Q: The target is serine acetyltransferase from Alistipes, possibly just one domain: MICLDVMGAFARIFRNVFLARNSSLKFIFWFRCCKSNNRVIRTFAKIQRVRLTRKYGVQISEMCTIGPGLELPHCLPIVVHYNAKIGKNCTLHQFVTIGGNGRGKAPIIGDNCFVGAGAVIIGDIKIGNNVTVGANAVVTKDVPDNATVGGVPAKILHYNYPGMFIKNPI

The starting binder is a nanobody: EVQLVESGGGLVQTGGSLRLSCTASGSTFGFHIMGWYRQVPGTQYELVAGIFNGGRLGYEDSVKGRFTISRDNAKNTLYLQMNSLKPEDTGMYYCAGFTRGKATLSWGQGTQVTVSS

Folding the sequences together gives this model.
Amino acid sequence: MICLDVMGAFARIFRNVFLARNSSLKFIFWFRCCKSNNRVIRTFAKIQRVRLTRKYGVQISEMCTIGPGLELPHCLPIVVHYNAKIGKNCTLHQFVTIGGNGRGKAPIIGDNCFVGAGAVIIGDIKIGNNVTVGANAVVTKDVPDNATVGGVPAKILHYNYPGMFIKNPI
Amino acid sequence: EVQLVESGGGLVQTGGSLRLSCTASGSTFGFHIMGWYRQVPGTQYELVAGIFNGGRLGYEDSVKGRFTISRDNAKNTLYLQMNSLKPEDTGMYYCAGFTRGKATLSWGQGTQVTVSS
Repeated sequence: MICLDVMGAFARIFRNVFLARNSSLKFIFWFRCCKSNNRVIRTFAKIQRVRLTRKYGVQISEMCTIGPGLELPHCLPIVVHYNAKIGKNCTLHQFVTIGGNGRGKAPIIGDNCFVGAGAVIIGDIKIGNNVTVGANAVVTKDVPDNATVGGVPAKILHYNYPGMFIKNPI
Repeated sequence: EVQLVESGGGLVQTGGSLRLSCTASGSTFGFHIMGWYRQVPGTQYELVAGIFNGGRLGYEDSVKGRFTISRDNAKNTLYLQMNSLKPEDTGMYYCAGFTRGKATLSWGQGTQVTVSS
């Protein structure tokens, strides 16, 4: 017997995508559907993703590899290079730029990372797991696991609270 | 299409000064994030100085207080004033930035800076 408890999770997702005002979940839903095995669904999803990119300024192409659990706390402009790789359970705040090096390489970001509002991550660099990037930080060098970085250019501030701001890990 | 052209490099004695220029060719100098990178032999490219969102300036610690980044929008030119040069500042200096709507750096060809002891 299929229980309504399973439907509770699906009903919440459906409500947030189609009925509610959560623009970030709507964008993420269509972004994920761009990888569907069904050609009709993929085509429709790409149209919807592009429409929402134009509406909200969230420039995350379906070419990006982004693990499950992505959170966009504010559905406001974000720019992510199409070759960027982002692990699971990451949070990207508004006005973040994840930019490539101009030679086809882009940042590789690990799991459980928090990227604060206005942060810039540039180049052929690796960001480890459980990293916190402070608001408006400019990261141009590799960041080891568990670090908190801040400033322009970013420096390691401490390792004290790895993953502290990741609220809903999967 | 925007092309970046650096100039002002050269040979200088320790303690000397150079002023690097980066001129955008094309229709619009539309960089919203821009800076100077250098490649010191045997190292990766490093950001030396940058102008970021809101006009925030950032400098690598090793050049802070000695280098000054600035821009002249009327001339479509980005500058790097380099004072109190050290042999460690020797390298190829590149102008780079993000143009409107891109997430990929556009790079100039570079200008050589050599600081003799």

Where do they meet?

A: The target offers hydrophobic strand residues, including Val120 and Ile122, and loops carrying His81, Gly100 to Gly102, Val138 and Val152. The binder's CDR3 runs along the Gly100 loop, while CDR2 covers Val138 and Val152. Numbering is sequential along each chain, with no antibody scheme. All structures and binding effects here, however plausible, are only predictions.

Q: Binder Ala103, in CDR3, touches target His81 and shares a backbone hydrogen bond with target Gly100. Does A103T weaken the interaction?

A: Yes, the predicted interaction weakens against the template, meaning the best design so far. Threonine keeps both contacts and adds target Val79 and Val80, but its branched side chain may fit awkwardly.

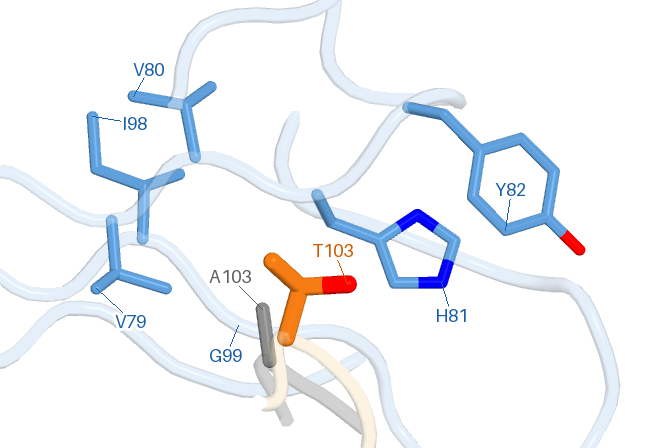
A103T, with the old side chain gray, the new one orange, and target residues including Val79, Val80 and His81 blue. Here and below, any dashes link polar atoms that lie close in one sampled model; only those that persist from model to model count as bonds in the text.

Q: Binder Thr28, in CDR1, has no steady target contact. Does T28I strengthen binding?

A: No, modelled binding stays about the same, so the swap is left out. Isoleucine finds no lasting partner either, which probably explains the indifference.

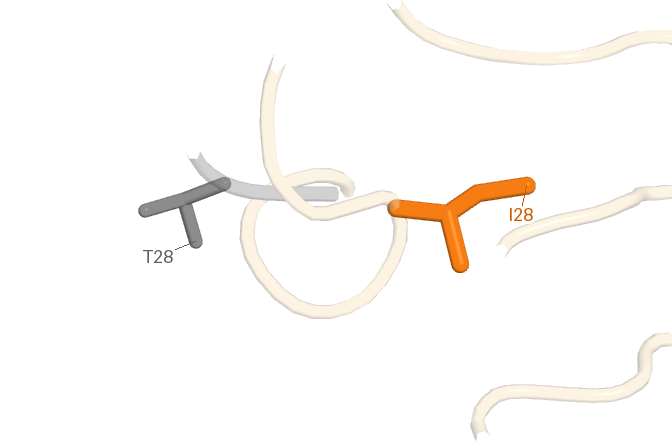
T28I, with the old binder laid onto the new pose and no target residue near enough to draw.

Q: Binder Tyr59, in CDR2, grazes target Val152 and Pro153. Evaluate the effect of Y59P on affinity.

A: Predicted affinity decreases sharply, and the mutant cannot be placed reliably. Such light contacts hardly explain that; proline may distort the binder's backbone here.

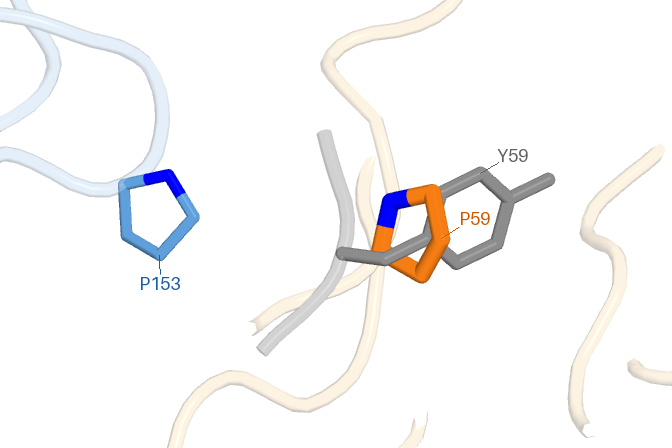
Y59P laid onto the earlier design's pose, beside target Pro153.

Q: Binder Phe52, in CDR2, rests on target Val138 and Val152. Is complex formation favoured or disfavoured by F52V?

A: Disfavoured, in the prediction. The mutant's pose is uncertain, but valine is probably too short to cover the hydrophobic patch that the ring spans.

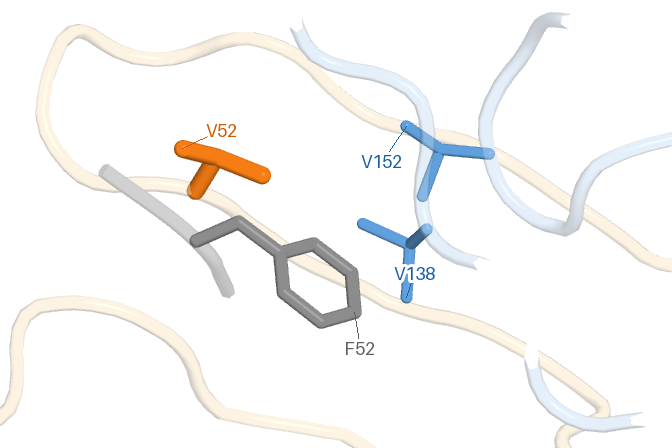
F52V beside target Val138 and Val152.

Q: Binder Ile33, in CDR1, leans on target Val120. Does I33S weaken the interaction?

A: No, the computed interaction is essentially unaffected, and the template stands. Serine makes no steady contact, while binder Ala103 picks up target Val79. Isoleucine's contribution seems modest or easily offset.

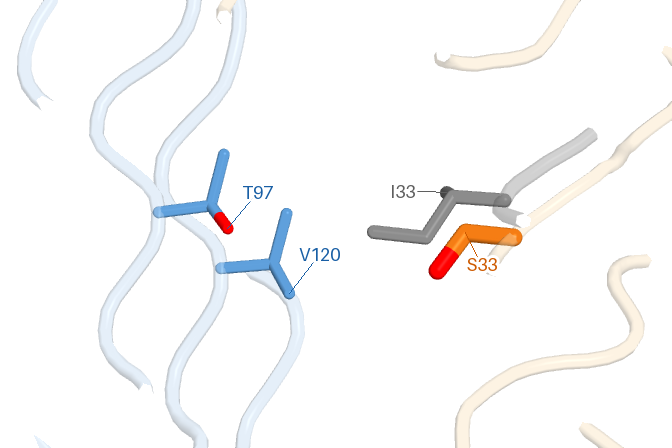
I33S beside target Thr97 and Val120.

Q: Binder Leu105, in CDR3, lies against target Asn101 and Ile122, its backbone hydrogen-bonded to that of target Gly100. Does L105Y strengthen binding?

A: No, predicted binding gets far weaker. No dependable pose emerges, perhaps because the larger, rigid ring cannot fit leucine's space.

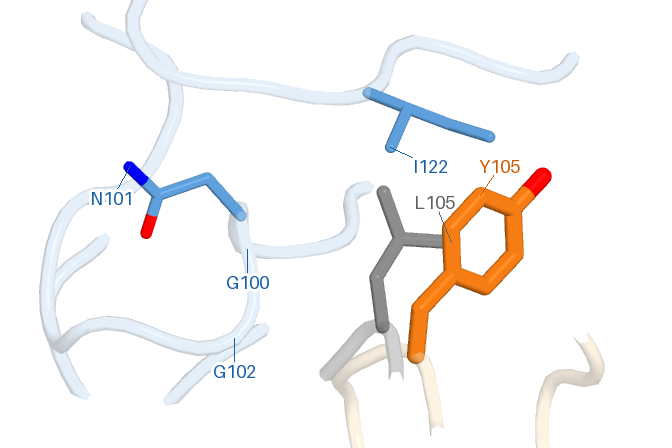
L105Y beside target Gly100, Asn101, Gly102 and Ile122.

Q: Binder Thr104, in CDR3, hydrogen-bonds to target His81 and touches target Gly102. How does T104L affect affinity?

A: Affinity is expected to fall steeply, and the binder's placement becomes unclear. Leucine removes the hydroxyl and adds greasy bulk, probably a poor match for this close, polar spot.

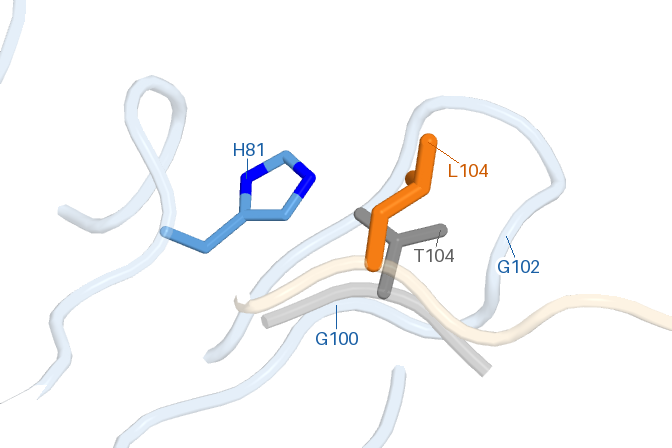
T104L beside target His81, Gly100 and Gly102.

Q: Binder Phe98, in CDR3, covers target Gly99 and Ile122. Does F98D favour or disfavour the complex?

A: The modelled complex is disfavoured. Aspartate holds no steady contact, and binder Thr104 stops packing against target Gly102. A short, charged group likely cannot replace the ring on this nonpolar surface.

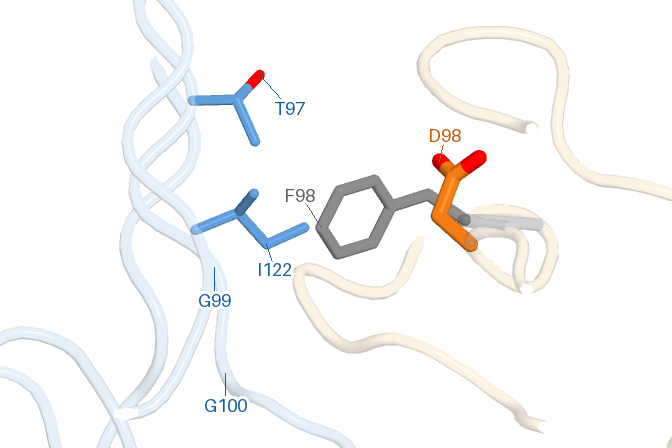
F98D beside target Thr97, Gly99, Gly100 and Ile122.

Q: Binder Gly101, in CDR3, just brushes target Gln59. Does G101P weaken the interaction?

A: No, the predicted interaction tightens, and this mutant becomes the template. Proline still only brushes Gln59, but binder Phe98 gains target Thr97. Binder Thr104 trades its bond to target His81 for packing against target Gly100 and a hydrogen bond to that backbone. Proline may act indirectly, stiffening CDR3 in a useful shape.

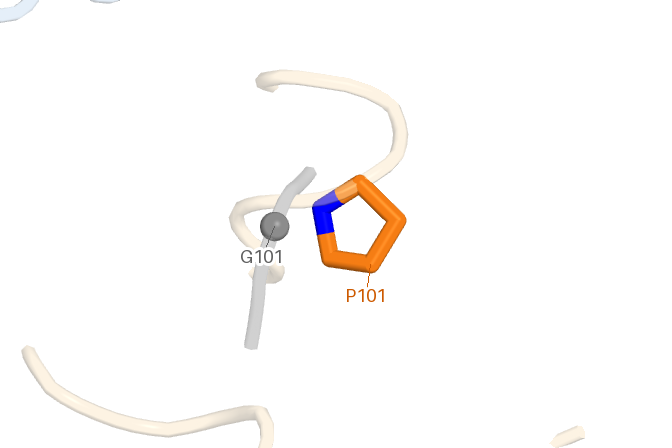
G101P, with no target residue near enough to draw.

Q: In this template, binder Leu105 still contacts target Gly100, Asn101 and Ile122. Does L105Y strengthen binding here?

A: No, computed binding is again far weaker. Tyrosine touches Asn101 and Ile122, and binder Arg100 gains target Val79, but the backbone bond from position 105 to target Gly100 disappears. The ring plausibly pushes the two backbones apart.

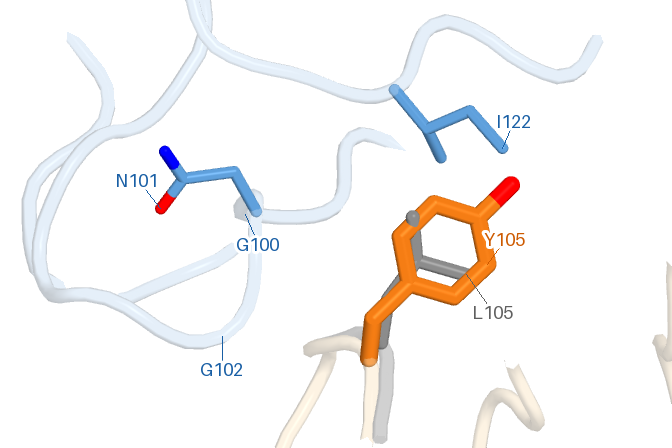
L105Y on the G101P template, beside target Gly100, Asn101 and Ile122.

Q: Binder Phe98 now touches target Thr97, Gly99 and Ile122. Evaluate the effect of F98Y on affinity.

A: Predicted affinity decreases greatly. Tyrosine keeps Gly99 and Ile122 and hydrogen-bonds to the backbone of target Gly100, but loses Thr97. The new bond may not repay the cost of taking a hydroxyl out of water.

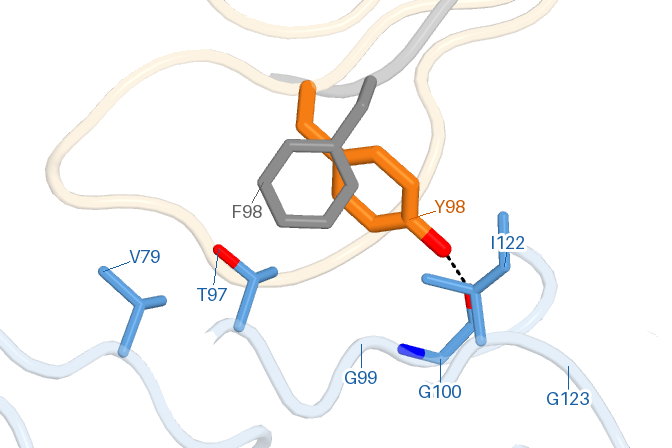
F98Y beside target Thr97, Gly99, Gly100 and Ile122.

Q: Binder Phe52 still spans target Val138 and Val152. Is complex formation favoured or disfavoured by F52E?

A: Strongly disfavoured, as modelled. Glutamate only skims those valines and target Asn136. Binder Arg100 gains a hydrogen bond to target Phe95's backbone, while binder Thr104 loses its packing against target Gly102. As with valine, lost hydrophobic cover is the likely cause, here compounded by charge.

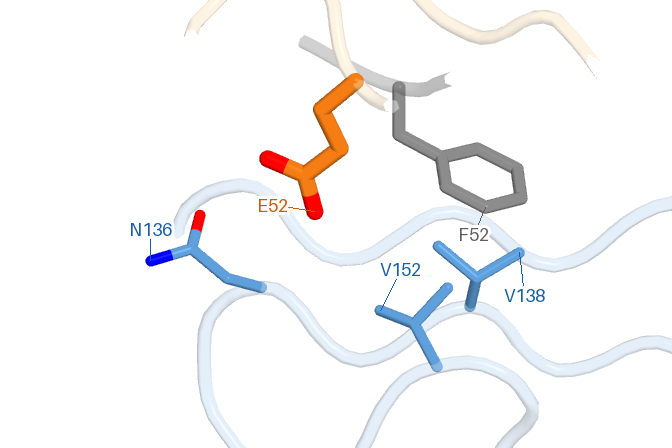
F52E beside target Asn136, Val138 and Val152.

Q: Binder Arg56, in CDR2, touches target Asn136 and hydrogen-bonds to its backbone. Binder Thr104 does likewise with target Gly100 and Gly102. Does R56L+T104S weaken the interaction?

A: No, it is predicted to tighten, and both swaps join the template. Leu56 meets target Val152, while Ser104 hydrogen-bonds to target His81 and touches target Gly100. Binder Asn53 and Arg100 gain hydrogen bonds to target Gly118 and Gln59 respectively, and binder Phe98 reaches target Val79. Leucine may extend the hydrophobic cover while serine keeps a compact hydroxyl, but neither can be credited alone.

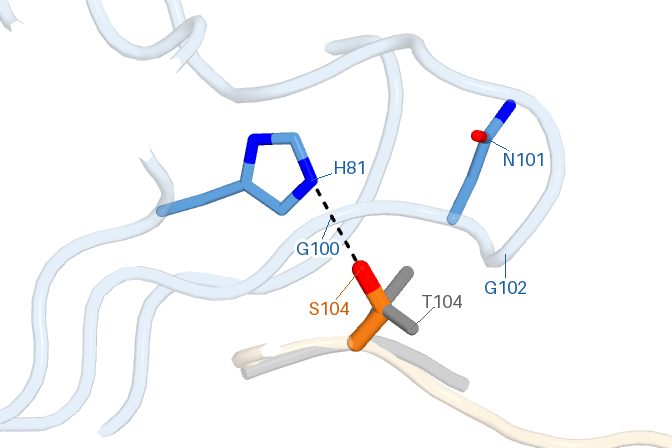
T104S beside target His81, Gly100, Asn101 and Gly102.

Q: Binder Phe52 sits on target Val138 and Val152, and binder Phe98 on target Val79, Thr97, Gly99 and Ile122. Does F52V+F98I strengthen binding?

A: No, modelled binding gets weaker. Val52 scarcely reaches Val138, and Ile98 retains only Ile122. Binder Ile33 shifts from target Val120 to Val138, and the new bonds from binder Asn53 and Arg100 vanish. Smaller side chains probably leave the surface underpacked, although F98I's share is unclear, since F52V alone also fares worse.

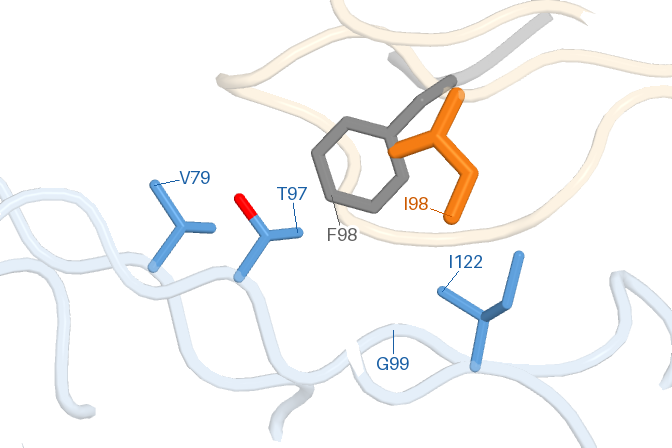
F98I beside target Val79, Thr97, Gly99 and Ile122.

Q: Binder Ala103 still touches target His81 and pairs with the backbone of target Gly100. What does A103V do to affinity?

A: Computed affinity drops sharply. Valine keeps those contacts and adds target Val79, but binder Arg100 loses its backbone bond to target Gln59. Like threonine, valine branches next to the backbone, which may strain the loop.

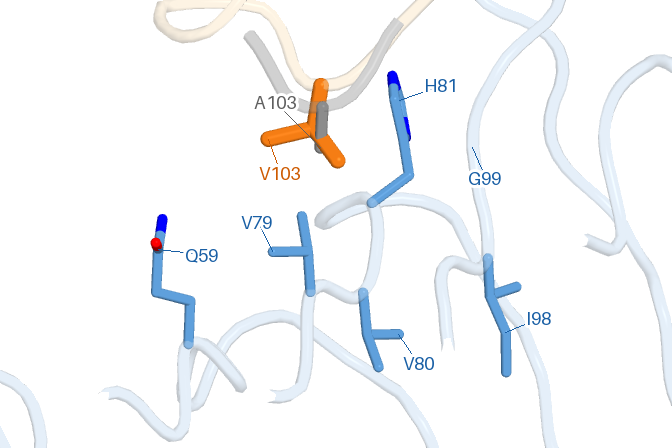
A103V beside target Gln59, Val79 and His81.

Q: Binder Ile33 now lies against target Thr97 and Val120. Is complex formation favoured or disfavoured by I33L?

A: Favoured, by prediction, and the swap is kept. Leu33 moves to target Val138, binder Phe52 and Phe98 both gain target Val120, and binder Glu60 meets target Pro153. In exchange, Phe52 leaves target Val152, Phe98 leaves target Val79, and binder Asn53 loses its bond to target Gly118. Since serine changes little here, the benefit may come from how leucine lets the neighbouring rings settle.

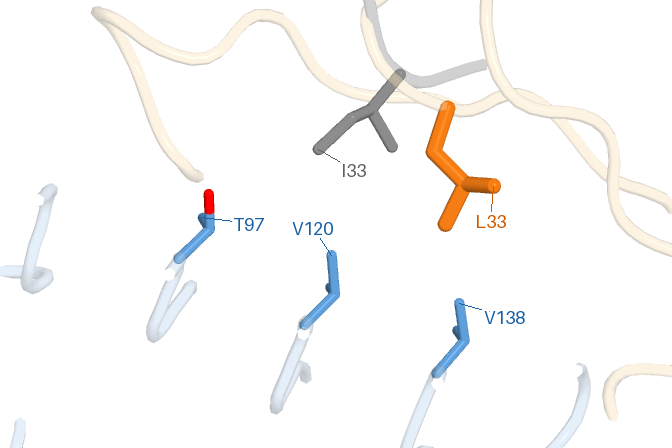
I33L beside target Thr97, Val120 and Val138.

Q: Which design is best overall?

A: G101P+R56L+T104S+I33L, predicted to bind far better than the start, with a confidently modelled interface: EVQLVESGGGLVQTGGSLRLSCTASGSTFGFHLMGWYRQVPGTQYELVAGIFNGGLLGYEDSVKGRFTISRDNAKNTLYLQMNSLKPEDTGMYYCAGFTRPKASLSWGQGTQVTVSS

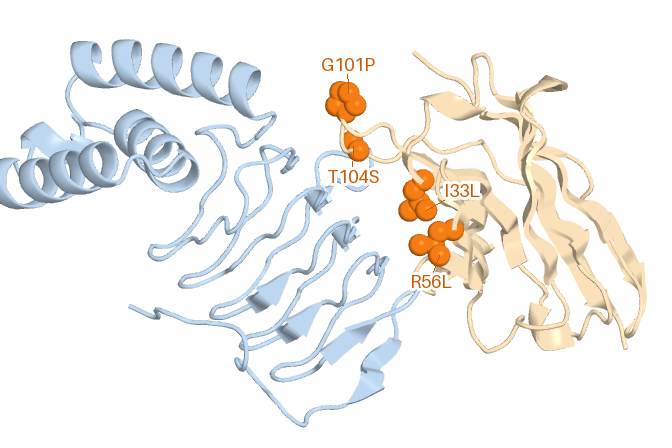
The final complex, with the target pale blue, the binder pale orange and the changed side chains as orange spheres.

Q: What does this target want from a binder?

A: The predictions favour hydrophobic cover over target Val120, Ile122 and Val138, supplied by binder Phe52, Phe98, Leu33 and Leu105. They also favour a CDR3 held close to target Gly100 through backbone bonds from binder Ala103 and Leu105, with proline at 101 and a small hydroxyl side chain at 104. Binder Ser104 and Leu56 are supported only as a pair.

Around this core, binder Arg100 engages target Val79, Phe95 and Thr97, binder Tyr59 pairs backbones with target Val152, and binder Asp61 forms a salt bridge with target Lys155, though no swap tests Arg100 or Asp61.

In the binder, the predictions argue against smaller or acidic residues at 52, aspartate or tyrosine at 98, branching at 103, leucine at 104, tyrosine at 105 and proline at 59.